Designing a minibinder for Copper resistance B

A tryptophan, set in a loop just after a proline, is the landmark of this site on Copper resistance B from Alphaproteobacteria. The structures and outcomes that follow all come from computer prediction, with nothing measured in a lab.

The target sequence is: MFDPTFMAKKRAGELMAEHGGYTGYMVLFDRLEYRAVDGHDGYAWDGEAWYGGDYNRLWLKTEGEGAFGEAVESAEIQALYSRAIDPWFNLQAGVRYDIRPKPDRAHLVVGLQGLAPYWFEVDAAAFLSDEGHLTARLEAEYDQRITNRLILQPRVELDLAAQDVPELGIGAGLSSIEAGLRLRYEIEREFAPYVGVQYERRFGDTADFARAAGEDVGRWAFLFGIRSWF

The starting binder, of 83 residues, is: MEEVRARIEVFKAKGGPEDEELLERAERLFEEIVEEAERNGGYIDEEKLEELDRLFRELNRLNPHIRLPPLYMSIYLVEYFLQ

Structure prediction before any mutation:
Amino acid sequence: MFDPTFMAKKRAGELMAEHGGYTGYMVLFDRLEYRAVDGHDGYAWDGEAWYGGDYNRLWLKTEGEGAFGEAVESAEIQALYSRAIDPWFNLQAGVRYDIRPKPDRAHLVVGLQGLAPYWFEVDAAAFLSDEGHLTARLEAEYDQRITNRLILQPRVELDLAAQDVPELGIGAGLSSIEAGLRLRYEIEREFAPYVGVQYERRFGDTADFARAAGEDVGRWAFLFGIRSWF
Amino acid sequence: MEEVRARIEVFKAKGGPEDEELLERAERLFEEIVEEAERNGGYIDEEKLEELDRLFRELNRLNPHIRLPPLYMSIYLVEYFLQ
Repeated sequence: MFDPTFMAKKRAGELMAEHGGYTGYMVLFDRLEYRAVDGHDGYAWDGEAWYGGDYNRLWLKTEGEGAFGEAVESAEIQALYSRAIDPWFNLQAGVRYDIRPKPDRAHLVVGLQGLAPYWFEVDAAAFLSDEGHLTARLEAEYDQRITNRLILQPRVELDLAAQDVPELGIGAGLSSIEAGLRLRYEIEREFAPYVGVQYERRFGDTADFARAAGEDVGRWAFLFGIRSWF
Repeated sequence: MEEVRARIEVFKAKGGPEDEELLERAERLFEEIVEEAERNGGYIDEEKLEELDRLFRELNRLNPHIRLPPLYMSIYLVEYFLQ
């Protein structure tokens, strides 16, 4: 006969003790990336780290991009409190600071990250800026292992806004989609160069702002980069 | 129950070759626990539950890049057989 009292005590006592006594960390350079775009080569980065226990963690995120020979187009840092809410998802809340583009913006962040059905890694976040602008970002990716060392990773990112932010070139509604496919070779499981291709397209008023600025609304890029963690 | 099975499948998909032996042990132990509980009216060996949790914790430590919460999987087995 199973003893339910034992498991209840195990959950209450040992989870609390191990949560308070266990500490781990991770640093991930998800993308350190060179982008070959017809005459406008650029770069991008996406990195994160966490520190903490089983249920509650500090989570730091950074990402950005730009073109060589120009100022950085975008750069942001997020600092988030992250709490495991079920076997699949962390609920996150904190702040984001945009170093670029100018003017600088700070945002409150609420987000959800984890694994959706069919093992897609997902990250969904809502941002409320210091000017009262509401935006959202949805990311999904999937690691399709082809061999023991070769992984094919489709990735999609959506950017959305509740209102126009013309000073940043952002339009209401679906602002942009990035869709890419990266083939990485794991020299070690924690170190993998990759190549790939990505398409980015702007929509609605975001596309109108881009056209008015003489920019393309759709762009292909060839990608070369590395992914590393420890 | 399904949470445990699903987590094993995540480690199969996203883990590395260094995890393979550990993951095989976890899968065998999980199956053993389920089979014994089904035969014995829901009885689960407490030592085997503790070992399963140790194996999943070690898998989590070897794979800090996977964005899964490192929760105790034994809880989901106990809850399944209490129902």

That tryptophan is the target's W88. The binder meets it with its first helix and with the loop between its third and fourth helices. Each design edits the running best, initially the starting binder, and is compared with it.

In the model, R57L in the binder's third helix appears to be neutral for binding. Leucine still rests against the target's D54 but gives up the salt bridge. The binder's R61 forms one with D54 instead, which may compensate. The edit is not kept.

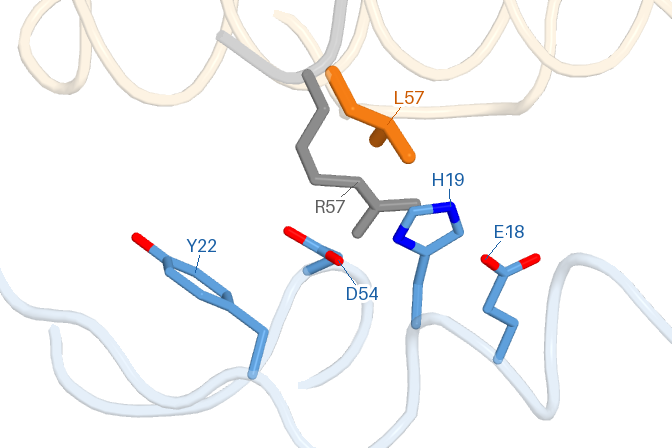
R57L near the target's Y22 and D54, with the old side chain gray, the new one orange and target residues blue. Dashes in these pictures mark polar contacts in a single prediction; some don't hold up in repeat predictions, and the text doesn't count them.

For the E46Q variant, also in the third helix, predicted affinity holds steady. The glutamate has no stable target contact here, while the neutral glutamine lies against the target's R11. The added contact brings no evident benefit, and the starting binder remains the running best.

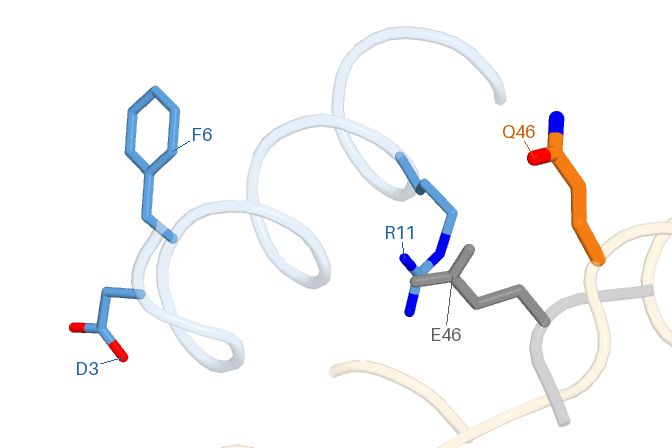
E46Q with the target's D3, F6 and R11.

Relative to the running best, L71Q in the binder's loop strengthens the modelled association. Leucine lies against the target's Y55, D86 and P87. Glutamine keeps the D86 and P87 contacts and adds a hydrogen bond to the D86 backbone, suggesting that this spot rewards a side chain with a polar tip. L71Q is carried forward.

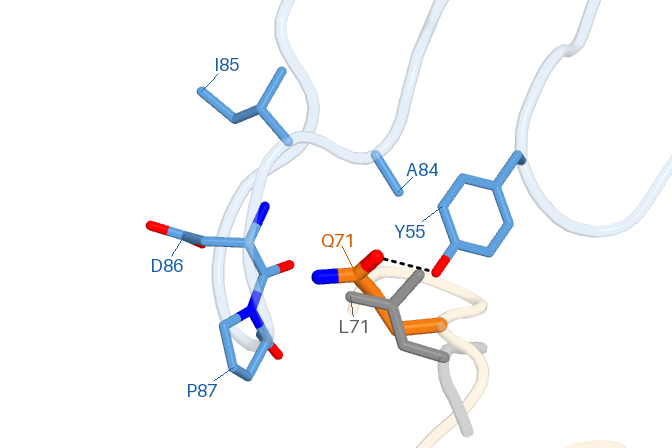
L71Q with the target's Y55, D86 and P87.

R57K with R61Y, both in the third helix, makes predicted binding weaker. The binder's R57 touches the target's Y22 and pairs with D54, whereas the shorter lysine holds neither. Tyrosine at 61 reaches Y22, replacing an arginine that only grazes the target's W229. Keeping a charge evidently need not keep a salt bridge, though either edit could be responsible. Both are dropped.

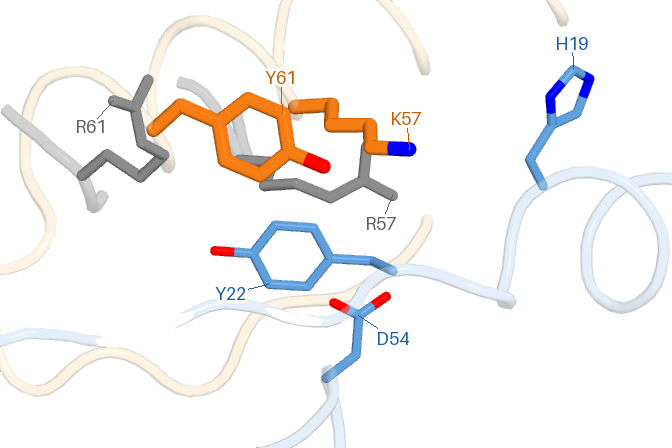
R57K and R61Y with the target's H19, Y22 and D54.

By the calculation, the loop edits P70V and Q71N together appear to compromise binding severely. Valine keeps proline's contact with the target's D54 but loses the one with the target's R57. Asparagine, shorter than glutamine, leaves the target's D86 and P87 and hydrogen-bonds to H19 and D54. This suggests a displaced loop, which cannot be pinned on one edit. Neither is kept.

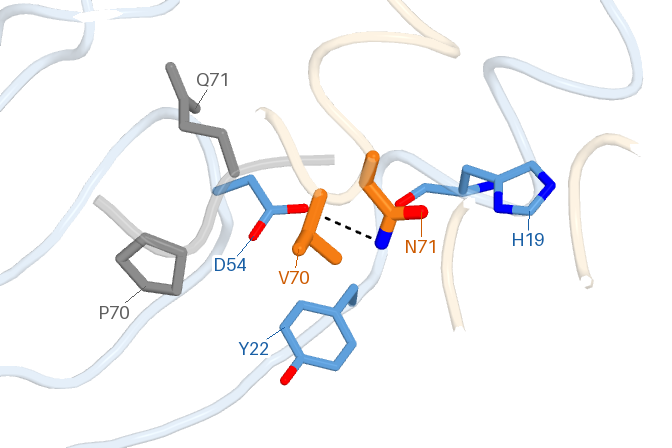
P70V and Q71N near the target's H19, Y22 and D54, with the old binder laid onto the new pose.

For the H65K variant, in the same loop, computed affinity is about unchanged. Histidine rests on the target's R227; lysine instead touches L28 and forms salt bridges with D30 and E141. Exposed charges give up favorable interactions with water when they pair, which may limit the gain. Histidine stays.

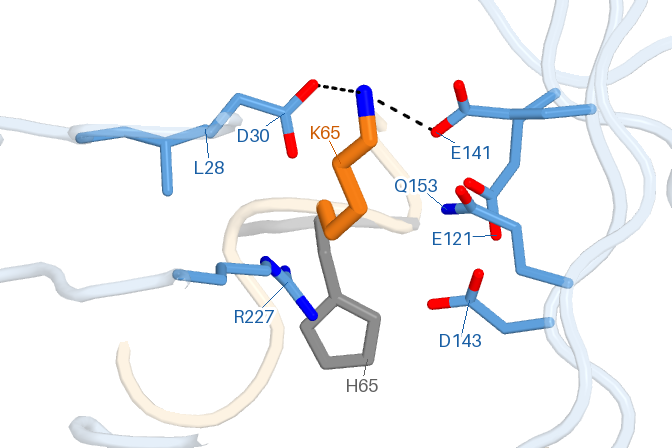
H65K with the target's L28, D30, E141 and R227.

Compared with the running best, E46P with P70Y strengthens the predicted association. In the third helix, E46 now pairs with the target's R11 but also sits near the like-charged E18; proline removes both interactions and only brushes the target's F2. In the loop, tyrosine keeps the contact with the target's D54 and loses the target's R57. Nearby, the binder's R67 gains the target's G114 and E121, and Q71 gains Y55. Relieved repulsion or a better-seated loop could explain the result, and neither edit can be credited alone. Both join L71Q in the running best.

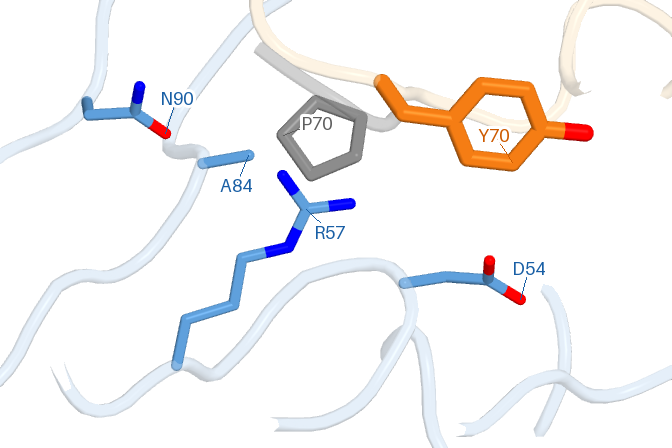
P70Y with the target's D54, R57, A84 and N90.

R7I, in the first helix, makes modelled binding much weaker. Arginine donates a hydrogen bond to the backbone of the target's P87, which isoleucine cannot do, although it touches W88. The binder's Q71 also loses contacts, including the hydrogen bond it now makes to the target's A84 backbone. R7 probably helps position this whole region, and it stays.

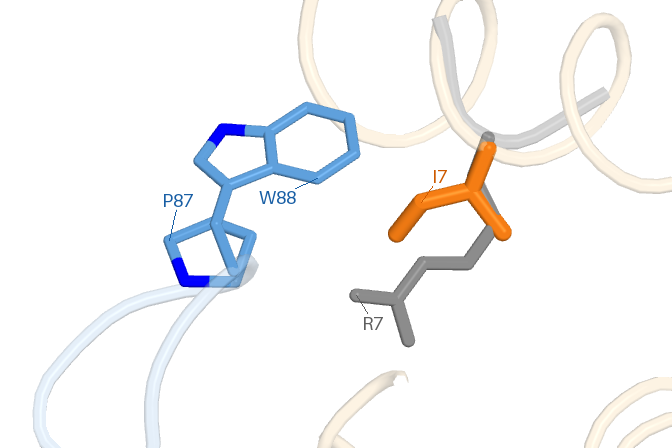
R7I with the target's P87 and W88.

In the prediction, H65K combined with L82I appears to compromise binding. Loop residue 65 again gains the target's L28, D30 and E141, keeping R227 but leaving D143. In the fourth helix, isoleucine reaches the target's A8 and K9, where leucine has no lasting contact. Despite these additions, the binder's Q71 loses its bond to A84. The pair is discarded, with each edit's share unresolved.

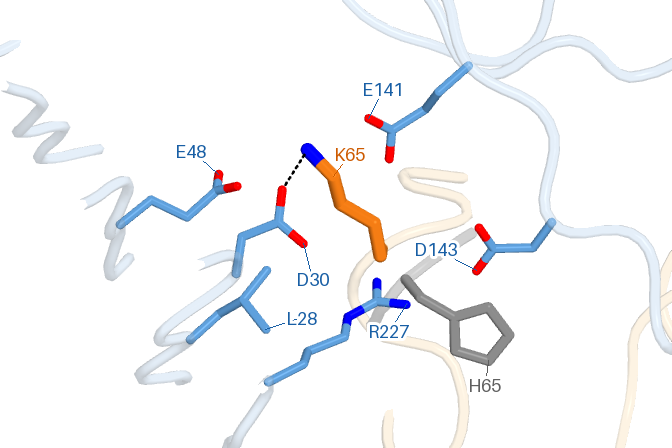
H65K with the target's D30, E141, D143 and R227.

For the Q71E variant, predicted affinity declines sharply. Glutamate retains only the contact with the target's P87, losing Y55, D86 and the A84 hydrogen bond. It has nearly glutamine's shape, but it cannot donate to a backbone carbonyl and brings negative charge near D86. Both differences probably count against it, and glutamine stays.

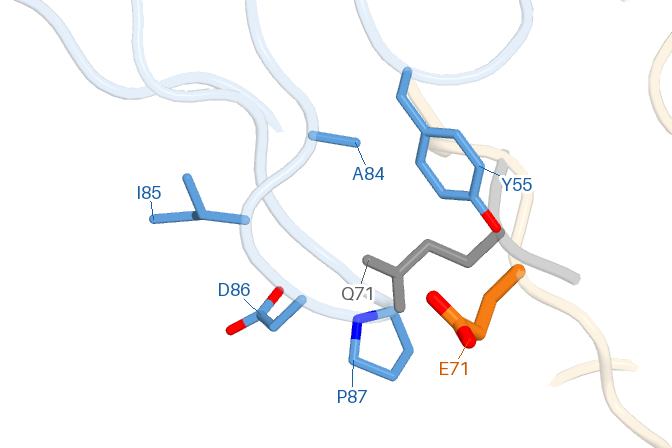
Q71E with the target's Y55, A84, D86 and P87.

Against the running best, E9D with P64V greatly weakens the computed association. In the first helix, the shorter aspartate loses glutamate's contact with the target's W119. In the loop, valine touches the target's M26 and W229 just as proline does, but restrains the backbone less. Lost reach or a looser loop may be responsible, and neither edit is kept.

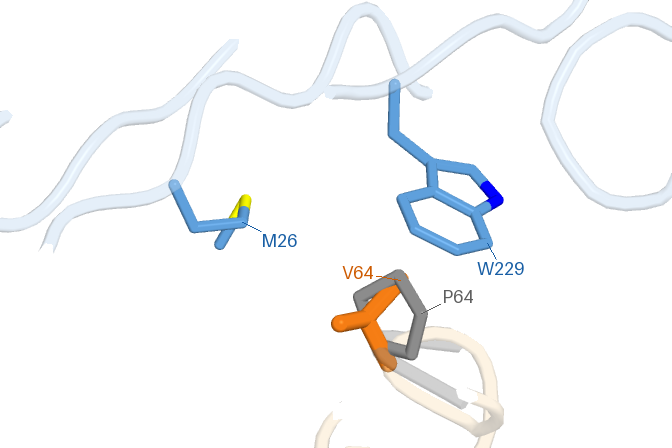
P64V with the target's M26 and W229.

R7F with A13M, both in the first helix, makes predicted binding far weaker. Phenylalanine gives up the hydrogen bond to the target's P87 and hardly meets W88. Methionine lies on the target's W119 as alanine does, while the binder's E9 loses that contact. The result fits a need for arginine at 7, though methionine may contribute. Both are dropped.

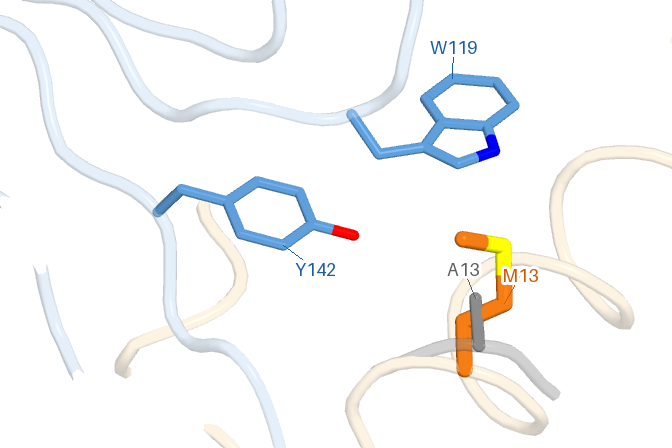
A13M with the target's W119 and Y142.

As modelled, E3M with R57S appears to compromise binding heavily. In the first helix, methionine keeps glutamate's contact with the target's P87 and adds W88. At 57, serine gives up arginine's hold on the target's G20 backbone, Y22 and D54, barely reaching the surface. The binder's R61 again pairs with D54, so that substitution is no guarantee of rescue. Since leucine at 57 was tolerated earlier, side-chain size may matter, but the edits are not separated. Neither is kept.

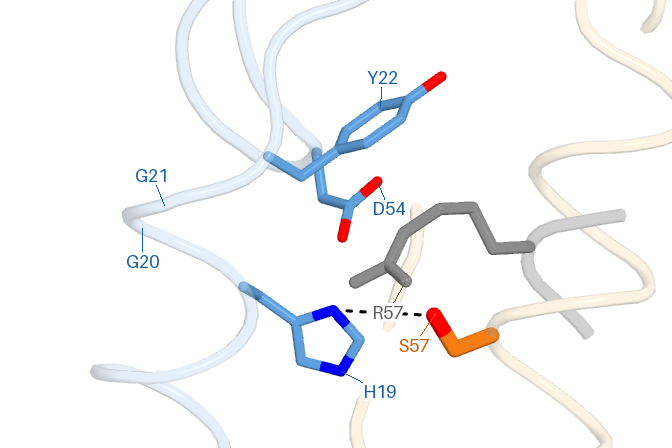
R57S with the target's H19, G20, Y22 and D54.

For H65K alone on the current running best, predicted affinity falls steeply. Lysine leaves the target's D143 and forms salt bridges with D30, E48 and E141. Meanwhile the binder's R67 loses the target's E121, and Q71 loses A84 and D86. The same edit was neutral before E46P and P70Y, so its cost seems to depend on how the loop sits, and L82I is not needed to explain the earlier decline. Histidine stays.

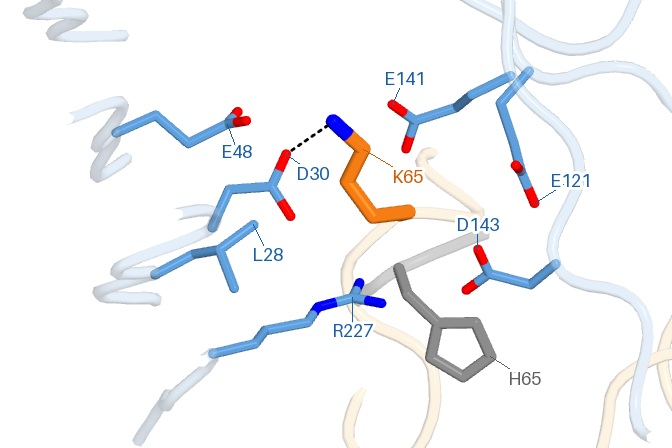
H65K with the target's D30, E48, E141 and D143.

Relative to the running best, A13R in the first helix weakens the modelled association. Both side chains touch the target's W119, so the local contacts do not explain the decline. Elsewhere, the binder's R67 pairs with the target's D123 but also nears the like-charged K61. The edit is not kept.

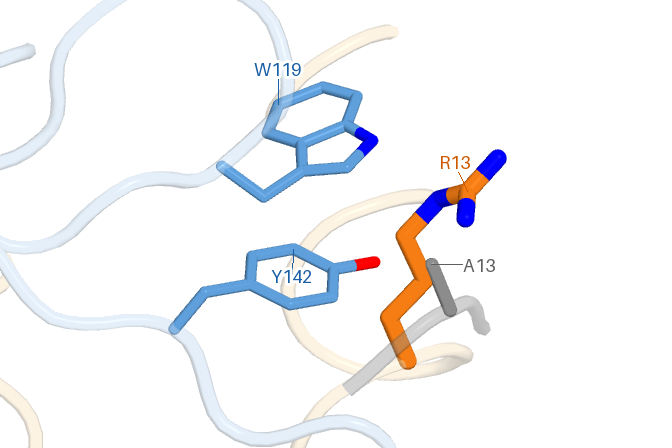
A13R with the target's W119 and Y142.

L68I, in the loop, makes predicted binding much weaker. Leucine touches both W88 and L115 of the target, while isoleucine keeps only L115, and the binder's neighboring R67 loses the target's G114 and E121. Isoleucine branches closer to the backbone, so shape probably matters here as well as hydrophobicity. Leucine stays.

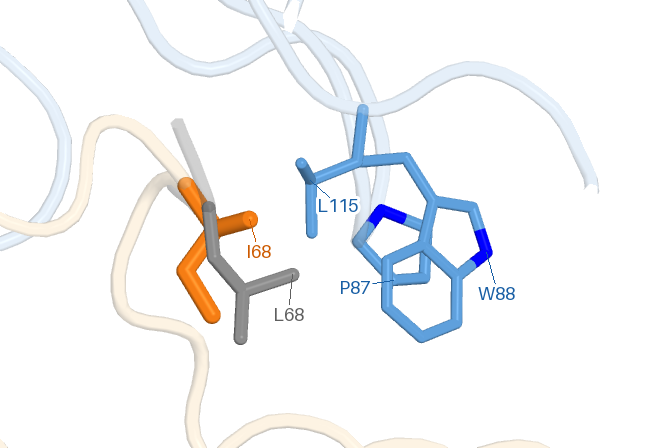
L68I with the target's P87, W88 and L115.

The best design overall carries E46P, P70Y and L71Q. It is predicted to bind far better than the starting binder, with a confidently modelled interface.

Its sequence is: MEEVRARIEVFKAKGGPEDEELLERAERLFEEIVEEAERNGGYIDPEKLEELDRLFRELNRLNPHIRLPYQYMSIYLVEYFLQ

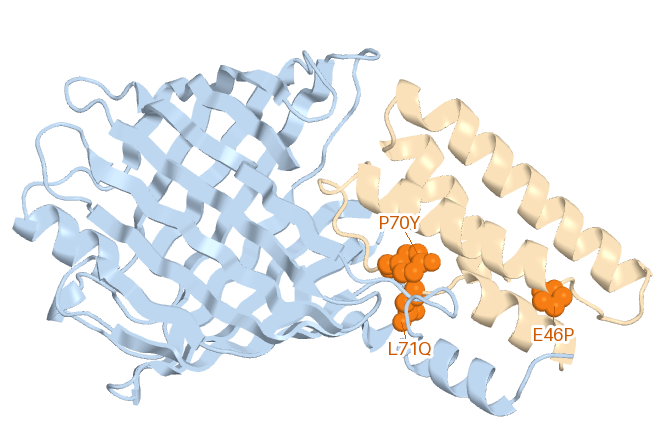
The final complex, with the target pale blue, the binder pale orange and the side chains that differ from the start as orange spheres.

The predictions favor a binder that covers the target's P87, W88 and L115 with well-fitted nonpolar side chains, notably leucine at binder position 68, supported by V10 and P69. Beside that patch they favor hydrogen-bond donors that reach the target's backbone: arginine at 7 for P87, and glutamine at 71 for A84 or D86. Proline at 46 and tyrosine at 70 are favored as a pair. Alanine suffices at 13 against the target's W119, while the case for keeping the binder's E9, R57 and P64 rests on combined edits.

The predictions argue against a hydrophobic replacement at 7, a negative charge at 71, isoleucine at 68, arginine at 13 and, in the final loop, lysine at 65. New salt bridges appear to be a poor trade when the binder loosens its hold on the target from A84 to W88.